# Side-chain chemistry at an antibody interface with a Providencia helix-turn-helix protein

The site on this Providencia helix-turn-helix protein posed a mixed chemical problem. Exposed aliphatic side chains lay among carboxylates, amides and free backbone groups, so a binder had to cover nonpolar surface while replacing the hydrogen bonds that the polar groups would otherwise make with water. The binder was an antibody Fv of 225 residues. All structures and binding outcomes described here came from computation rather than experiment.

Target sequence: MTLGNRVKQRRKLLGYTQYVLAKQIGLTQQAINRIESDAISRPRFILELAQVLECDPEWLLKGPLVLTKD

Starting Fv: VH: QVQLQQSGPELEKPGASVKISCKASGYTFTNYNVNWVKQSHGKSLEWIGLILTYIDKASYNQKFRGKATLTVDKSSSTAYMDLLSLTSEDSAVYFCARIRGPSIALAYWGSGTPVTVSS VL: DIELTQSPAIMSASPGEKVTMTCSASSSVNRIHWYQQKSGTSPKRWIYDTSNLASGVPGRFSGSGSGNSYSLTISSVEAEDDATYYCQQKYYGLMTFGSGTKVEIK

The two are predicted to dock like this:
């Protein structure tokens, strides 16, 4: 699973459209679409994305192989 | 070890305000939101809202808008909840809680802060 | 708002019995999470994302469901399972909990 796939999966889990997610971060819907399609390899907003998507920022960035130590 | 240490029990009179703290340790505070949950005596759990600790922005259950105010102090890794204009219906145990991993389920819970509003 | 209705509100069981409780959503949801709470303590994450057991949860617990209807099953109850179980969901920025199922072990 890619970063873009995790963003899309989490957004859908929360019931957000790309537009709604974009508004909460101060991005355009097109920017969210580019993130979700992996067209942007290094999103500047990883912490903001993780907080609005309510998930672990390291999981969002790196996937299930790297989790924040509990 | 992840810990959420809450302030102690509160006894207040109607019309007063109270501020509850939730001090986080064992993790990078600004990496995770802090959720707040109310449990009235012998009743179900009610989600109050959460605070986005990095962005410093609160999101509320509409039921609690005007009743609760969520804030953070990033330098002390502490989340706060103010309850305003207390009534007997605000008597409850209040929890802070945090997710773990990819799930939205609340994995780490504080021990709870009892608030009693006398009549 | 999505309401979660848990059934039954209270149940009794003898050790070794199979127990099933339900959580019904007023609208379709993607996932349900379950918490165990014993009197005087904080809730514990028990089952997350419908069917995943939290660390330390005994294998006799299972979760299932989709859409509007979800369940928690204990295949053979034990005395330590005496607790209240709450379901939970989050959708469109609103987290809600069910009213709880209190399990009393005889």
């Amino acid at each position: 699973m890619t970063l873009g796939n995790r963003v899309k999966q989490r957004r859908k889990l929360l019931g957000y459209t790309q537009y709604v997610l974009a508004k909460q971060i101060g991005l355009t819907q097109q920017a969210i679409n580019r993130i979700e399609s992996d067209a942007i390899s290094r999103p500047r907003f990883i912490l903001e994305l993780a907080q609005v998507l309510e998930c672990d920022p390291e999981w969002l960035l790196k996937g299930p192989l790297v989790l924040t130590k509990d | 070890q992840v810990q959420l240490q809450q302030s102690g029990p509160e006894l207040e009179k109607p019309g007063a305000s109270v501020k509850i703290s939730c001090k986080a340790s064992g993790y990078t505070f600004t990496n995770y939101n802090v959720n707040w949950v109310k449990q009235s005596h012998g009743k179900s759990l009610e989600w109050i809202g959460l605070i986005l600790t990095y962005i410093d922005k609160a999101s509320y259950n509409q039921k609690f808008r005007g009743k609760a105010t969520l804030t953070v102090d990033k330098s002390s890794s502490t989340a706060y909840m103010d309850l305003l204009s207390l009534t007997s219906e605000d008597s409850a145990v209040y929890f802070c809680a945090r997710i773990r991993g990819p799930s939205i389920a609340l994995a780490y819970w504080g021990s709870g802060t009892p608030v009693t509003v006398s009549s | 708002d999505i309401e979660l209705t848990q059934s039954p509100a209270i149940m009794s069981a003898s050790p070794g019995e199979k127990v099933t409780m339900t959580c019904s959503a007023s609208s379709s949801v993607n996932r349900i999470h379950w918490y165990q709470q014993k009197s005087g303590t904080s809730p514990k994450r028990w089952i997350y994302d419908t069917s995943n057991l939290a660390s330390g949860v005994p294998g006799r617990f299972s979760g299932s469901g989709s859409g509007n209807s979800y369940s928690l099953t204990i295949s053979s109850v034990e005395a330590e399972d005496d607790a209240t179980y709450y379901c939970q969901q989050k959708y469109y920025g609103l987290m809600t909990f069910g009213s709880g199922t209190k399990v009393e072990i005889k």

Numbering is sequential along each chain and follows no antibody convention. Binder residues carry the prefix VH or VL, and unprefixed residues belong to the target. Each variant was made from the best design so far, the incumbent, and compared with it.

In the starting model, CDR-H1 and CDR-H2 surrounded the helical residue Q51 with hydrogen bonds. CDR-H3 reached R10, E54, C55, W59 and the terminal D70, while VL covered L13 to G15 and formed a salt bridge with E54.

## 1. VH P102R

With VH P102R in CDR-H3, engagement of the target was predicted to be impaired. Arginine, like proline, made a backbone hydrogen bond to R10 and rested against W59, so the contacts did not explain the decline. Placing a positive charge near R10 may have carried a cost. The starting design remained the incumbent.

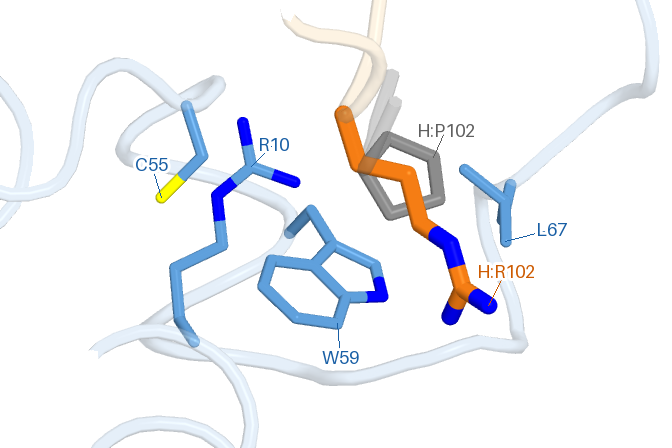
VH P102R near target R10, C55, W59 and L67, with the old side chain in gray, the new one in orange and target residues in blue. The close-ups each come from a single predicted structure, whose polar contacts are dashed; the description keeps to bonds found in a majority of the models.

## 2. VL K90Q

The computed effect of VL K90Q on binding was strongly detrimental. The CDR-L3 lysine had lain against E54 and formed a salt bridge with it, whereas the glutamine variant could not be placed reliably on the target. Loss of the charge pair was a plausible cause, although the uncertain model could not confirm it. Lysine was kept.

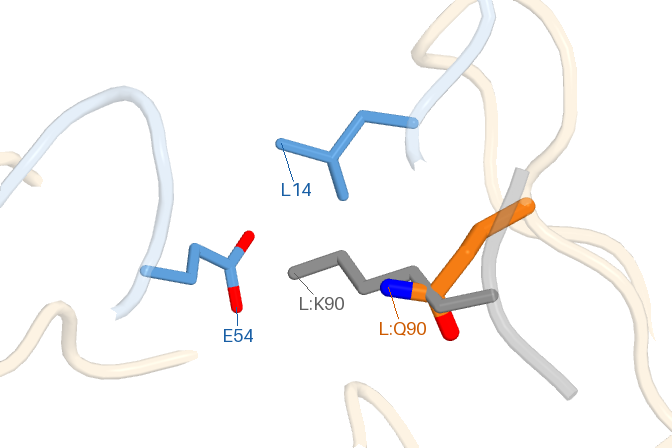
VL K90Q beside target L14 and E54.

## 3. VH Y108H

In the modelled complex, VH Y108H was an affinity-neutral change. At the end of CDR-H3, histidine reproduced both the hydrogen bond and the packing that tyrosine had made with D70. Either polar aromatic ring apparently served this purpose, and the incumbent retained tyrosine.

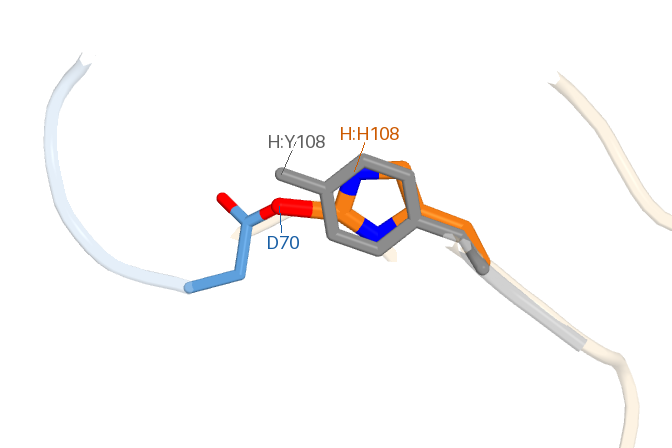
VH Y108H beside target D70.

## 4. VH I104Y

The affinity of the VH I104Y variant was estimated to be lower than that of the incumbent. Isoleucine at this CDR-H3 position touched L14 and E54. Tyrosine kept those contacts, extended to R10 and L13, and hydrogen-bonded to R10 and the backbone of L53. The added contacts did not account for the result, though the cost of accommodating a larger ring and desolvating its hydroxyl may have outweighed them. The mutation was discarded.

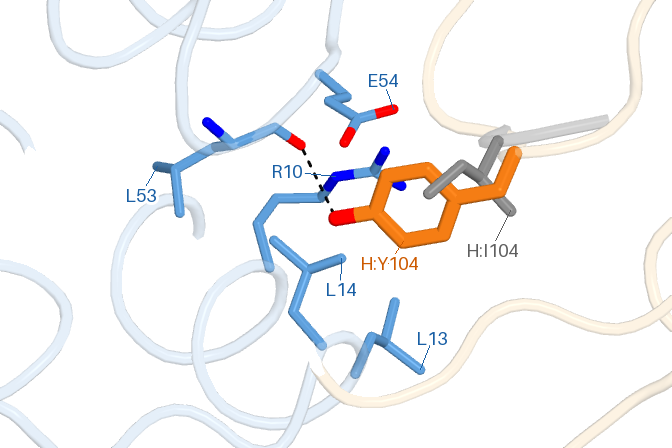
VH I104Y among target R10, L13, L14, L53 and E54.

## 5. VH L52T

Were VH L52T adopted, the target was expected to be held far more weakly. The CDR-H2 leucine had rested on Q51 and V52, and no dependable binding geometry emerged with threonine. A short, β-branched side chain may have been unable to reach this part of the helix, but that reading remained tentative. The incumbent was unchanged.

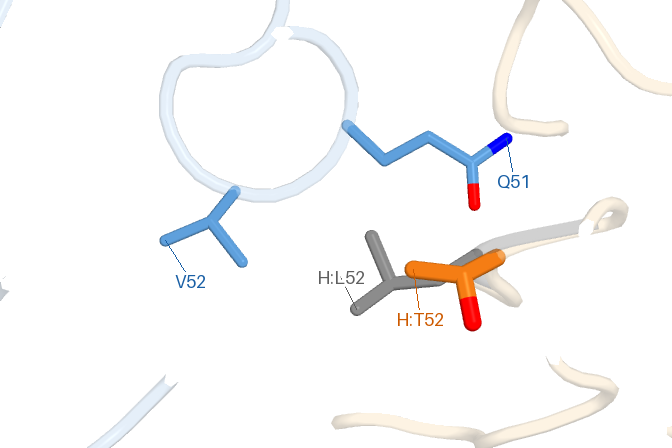
VH L52T near target Q51 and V52, with the variant superimposed on the earlier design's pose.

## 6. VL N30Y

When the binder took on VL N30Y, its predicted engagement with the target was impaired. The CDR-L1 asparagine had hydrogen-bonded to the backbone of L13, whereas tyrosine only packed against that residue. A compact amide seemed better suited than a bulky ring to the exposed backbone near the end of this helix, and asparagine stayed.

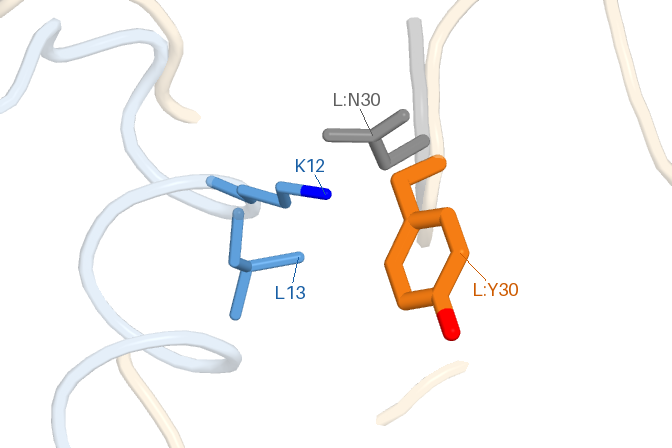
VL N30Y beside target K12 and L13.

## 7. VH G101R

The effect of VH G101R on modelled binding was favorable. Glycine in CDR-H3 had only grazed C55 and D56, while arginine packed against C55 and hydrogen-bonded to its backbone. Elsewhere, VH I99 gained contact with E54, VH N31 left P57, and VH Y32 lost its hydrogen bond and packing with D56. A long, cationic hydrogen-bond donor plausibly suited this acidic loop, although no new salt bridge appeared. The variant became the incumbent.

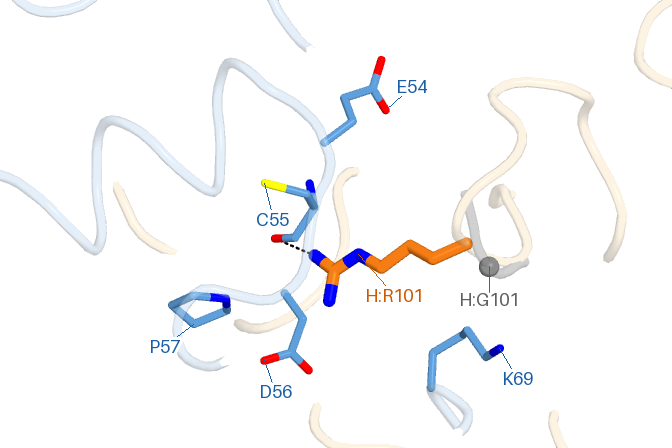
VH G101R near target E54, C55, D56, P57 and K69, with the old binder superimposed on the new pose.

## 8. VH I99L

VH I99L was computed to be a strongly affinity-reducing change. Both isomers packed against E54 from CDR-H3, and the differences lay elsewhere. VL N30 lost its hydrogen bond to L13, VL Y91 lost contact with G15, the backbone hydrogen bond of VL Y92 moved from L14 to G15, and VH I104 gained contact with L13. This pattern suggested that altered branching in CDR-H3 had shifted the seating of VL on the target. Isoleucine was retained.

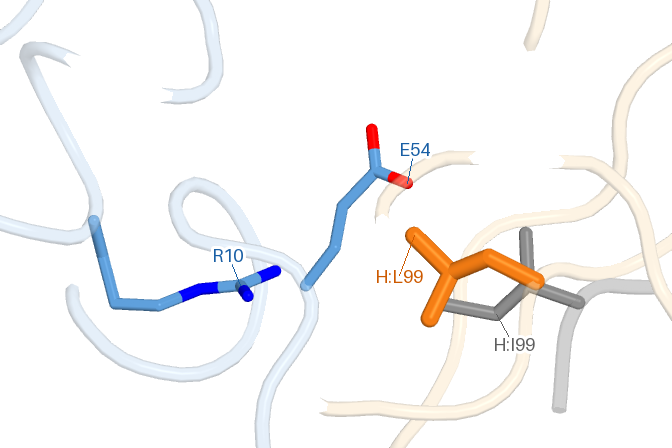
VH I99L near target R10 and E54.

## 9. VH R98K

The estimated affinity of the VH R98K variant fell below that of the incumbent. In the incumbent, this arginine at the base of CDR-H3 formed a salt bridge with D70, but lysine found no lasting target contact. VH R101 gained a salt bridge with D56 and VH I104 reached L13, while VL N30 lost its bond to the L13 backbone. Positive charge alone appeared insufficient, perhaps because lysine lacks the reach and planar donor array of arginine. The mutation was not carried forward.

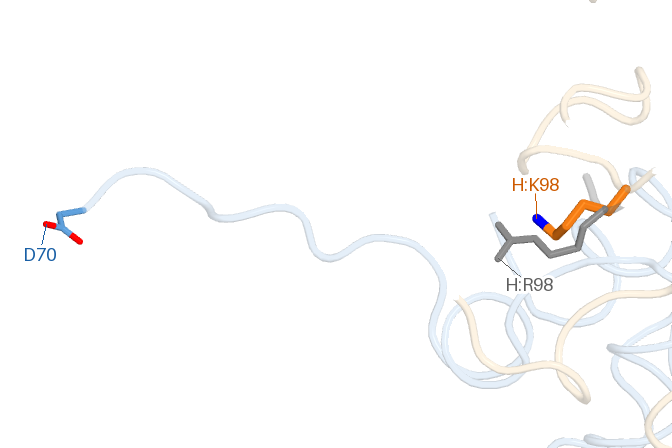
VH R98K and target D70.

## 10. VH L52N

With VH L52N in place, the target was predicted to be held more weakly. Asparagine hydrogen-bonded to Q51 and packed against it, but lacked leucine's contact with V52. Hydrogen bonds to Q51 involving the backbones of VH T30 and VH T53 disappeared, as did the bond from VH N33 to the Q51 backbone. The short amide may have competed with an established polar network. Leucine remained in the incumbent.

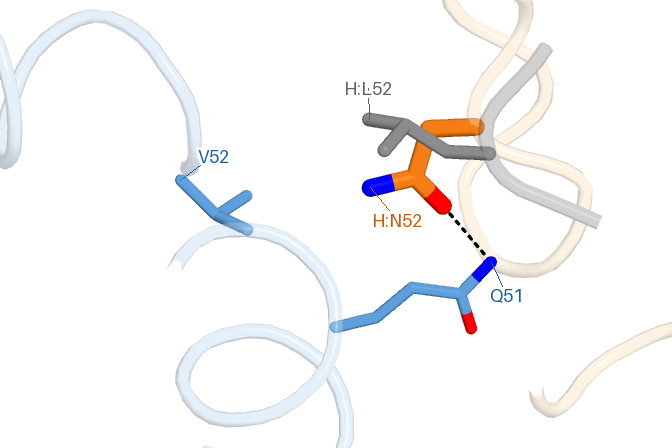
VH L52N beside target Q51 and V52.

## 11. VH Y32S

Introducing VH Y32S was expected to impair engagement of the target. The CDR-H1 tyrosine hydrogen-bonded to D70 in the incumbent, whereas serine made no persistent contact, and the bond from VH R101 to the C55 backbone was also lost. Serine preserved a hydroxyl but presumably could not deliver it to the target without the intervening ring. Tyrosine was kept.

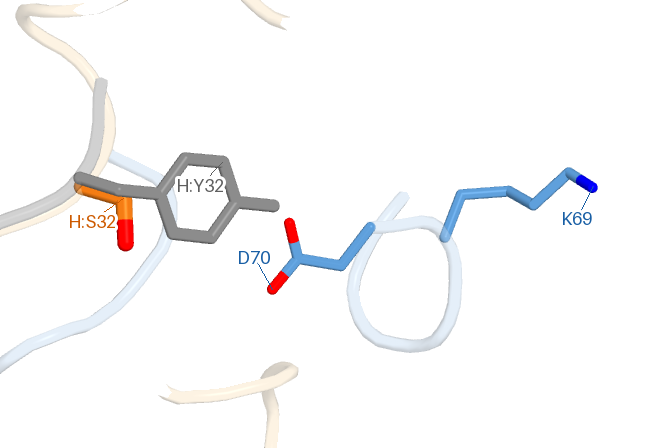
VH Y32S near target K69 and D70.

## 12. VH R98H

The predicted effect of VH R98H on binding was detrimental. Histidine gave up the D70 salt bridge and made no stable contact in its place. VH N31 gained P57, VH N33 bonded to E54 and VH R101 touched W59, but the bonds from VH R101 to C55 and from VL N30 to L13 were lost. Histidine, shorter and mostly uncharged, was probably a poor partner for the carboxylate at this distance. The incumbent stood.

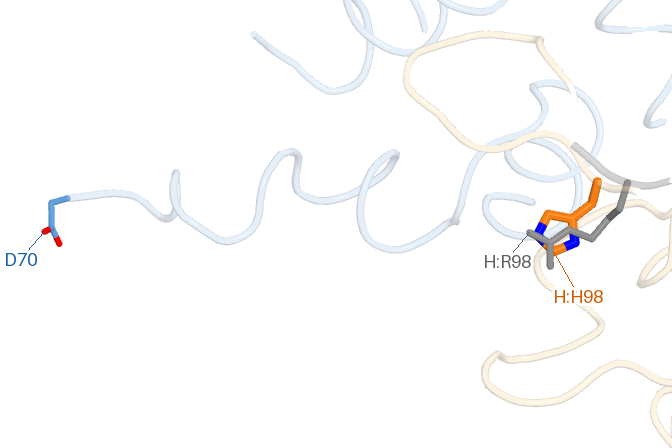
VH R98H and target D70.

## 13. VH R98V

For the modelled complex, VH R98V was an affinity-reducing change. Valine offered no replacement for the D70 salt bridge, and VH R101 again lost its bond to C55. New contacts from VH N31 to P57, VH Y32 to D56 and VH N33 to E54 did not compensate. Cationic, aromatic and aliphatic replacements had now all fared worse, implying a specific preference for arginine, which was retained.

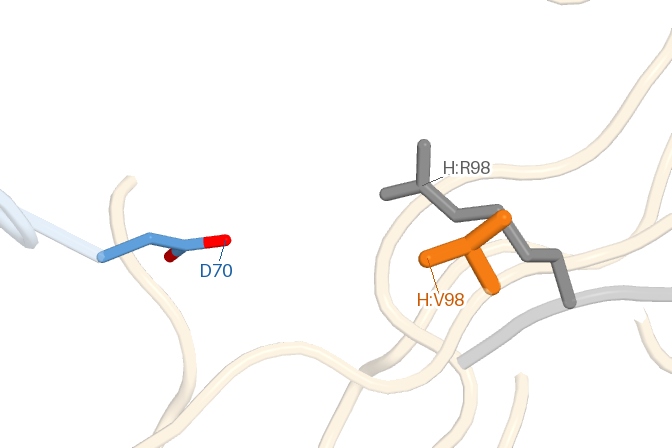
VH R98V and target D70.

## 14. VH I55M

The affinity of the VH I55M variant was estimated to be higher than that of the incumbent. Methionine in CDR-H2 preserved isoleucine's packing against E48 and its backbone hydrogen bond to Q51, and additionally reached I25. The longer, unbranched side chain probably covered more nonpolar surface without disturbing the bonds around Q51. The mutation joined VH G101R in the incumbent.

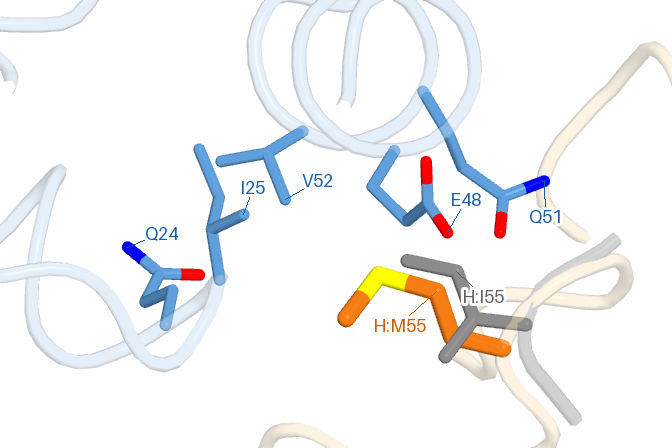
VH I55M among target Q24, I25, E48, Q51 and V52.

## 15. VH P102M

On adoption of VH P102M, the target was expected to be held more tightly. In the incumbent, proline contributed only a backbone hydrogen bond to R10. Methionine kept it, added another from its backbone to D70, and packed against W59 and D70. VH N31 regained P57 and VH Y32 regained D56, while VH I99 released E54 and VH R101 released C55.

Replacing proline frees a backbone NH, but arginine had done so too and had fared worse in the starting background. The benefit may therefore have depended on a neutral, flexible side chain beside W59, or on the mutations acquired since. This variant became the incumbent.

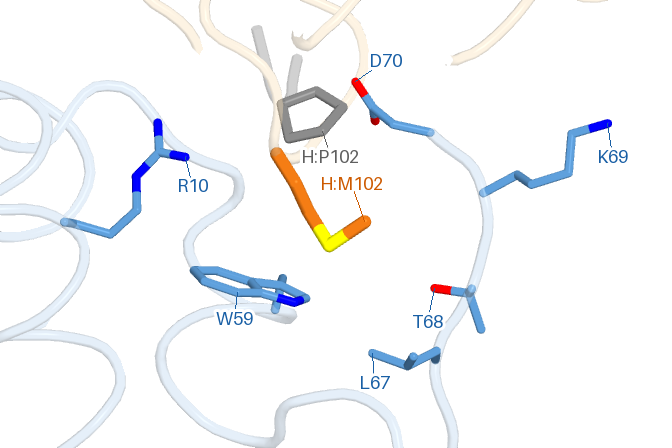
VH P102M near target R10, W59 and L67 to D70.

## 16. VH L52K

With VH L52K, engagement of the target was predicted to be enhanced. Leucine by this stage touched only Q51, whereas lysine lay against both Q51 and V52. No salt bridge appeared, so the gain may have come from the long methylene chain, which can pack while leaving its charged tip solvated. That reading also fitted the poorer results with the shorter threonine and asparagine. The mutation was carried forward.

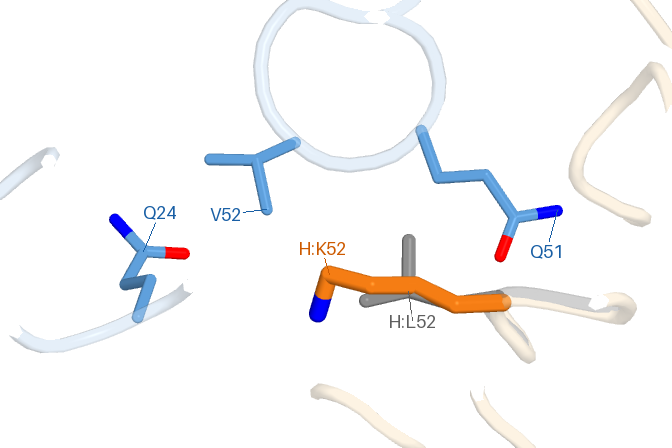
VH L52K near target Q24, Q51 and V52.

## 17. VL Y91Q

The computed effect of VL Y91Q on binding was neutral. The CDR-L3 tyrosine had covered L14 and G15, while glutamine made only glancing contact with L13 and L14. The ring's packing therefore seemed to contribute little net benefit. The incumbent kept tyrosine.

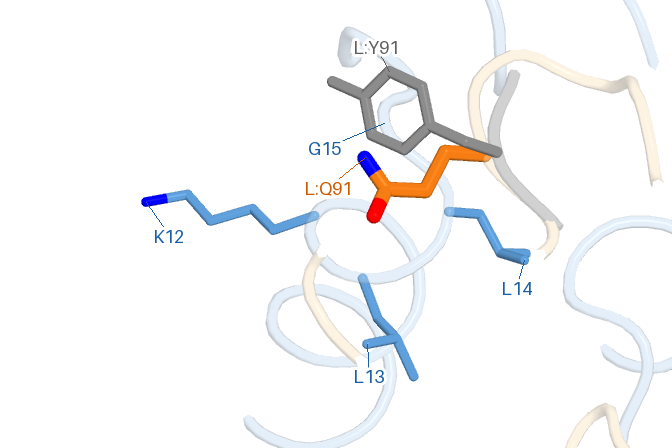
VL Y91Q near target K12, L13, L14 and G15.

## 18. VH K52R

In the predicted complex, VH K52R was an affinity-neutral change. Arginine maintained the packing against Q51 and V52 and added a hydrogen bond to Q24, while VH N33 lost a hydrogen bond to Q51. These changes may have offset each other, with both long side chains supplying similar packing. Lysine was retained.

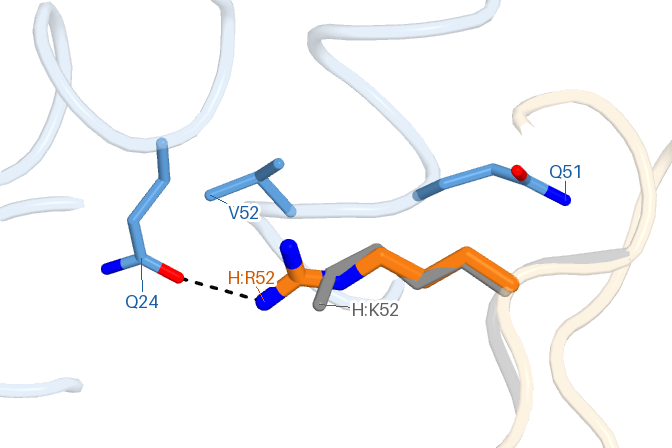
VH K52R near target Q24, Q51 and V52.

## The final design and the preferences of the site

The best design carried VH L52K/I55M/G101R/P102M with an unchanged VL. Its predicted binding was far better than that of the starting Fv, and its interface was modelled with confidence.

Final Fv: VH: QVQLQQSGPELEKPGASVKISCKASGYTFTNYNVNWVKQSHGKSLEWIGLIKTYMDKASYNQKFRGKATLTVDKSSSTAYMDLLSLTSEDSAVYFCARIRRMSIALAYWGSGTPVTVSS VL: DIELTQSPAIMSASPGEKVTMTCSASSSVNRIHWYQQKSGTSPKRWIYDTSNLASGVPGRFSGSGSGNSYSLTISSVEAEDDATYYCQQKYYGLMTFGSGTKVEIK

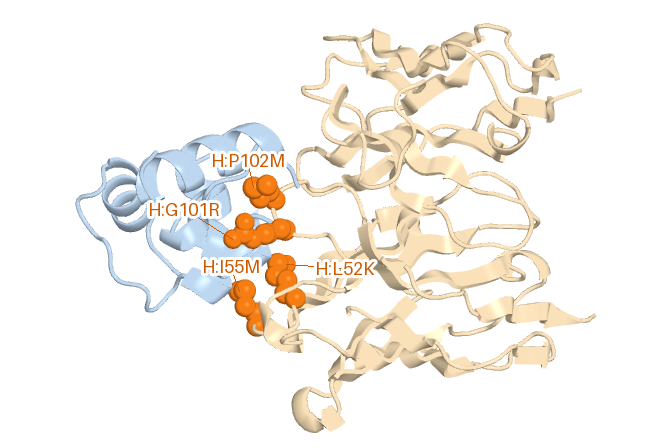
The whole final complex, with the target in pale blue, the binder in pale orange and side chains that differ from the start as orange spheres.

The predictions favored an intact polar network around Q51, supplied by VH N33, VH T53 and the backbones of VH T30, VH Y54 and VH M55. Long, flexible side chains did best beside it: lysine or arginine at VH 52 and methionine at VH 55, although the latter's contact with I25 was absent from the final model.

Toward the acidic loop residues, the predictions favored lysine at VL 90 for E54, tyrosine at VH 32, and arginine at VH 98 and VH 101, with methionine at VH 102 against W59. Some partners changed as the design evolved. VH R101 ended against D56, with backbone bonds to D56 and D70, and VH R98 no longer contacted the target directly. D70 was instead held by VH R100 to VH S103 and by the framework residues VL R45 and VL Y48. Because D70 ended the modelled sequence, its contacts might differ in a longer protein.

The models tolerated histidine at VH 108 and glutamine at VL 91. They disfavored short polar residues at VH 52 and VH 32, glutamine in place of the charge at VL 90, every tested replacement of VH R98 and, in the starting background, arginine at VH 102. Near L13, L14 and E54, they preferred compact side chains of a particular shape: asparagine over tyrosine at VL 30, isoleucine over tyrosine at VH 104, and isoleucine over even its isomer leucine at VH 99.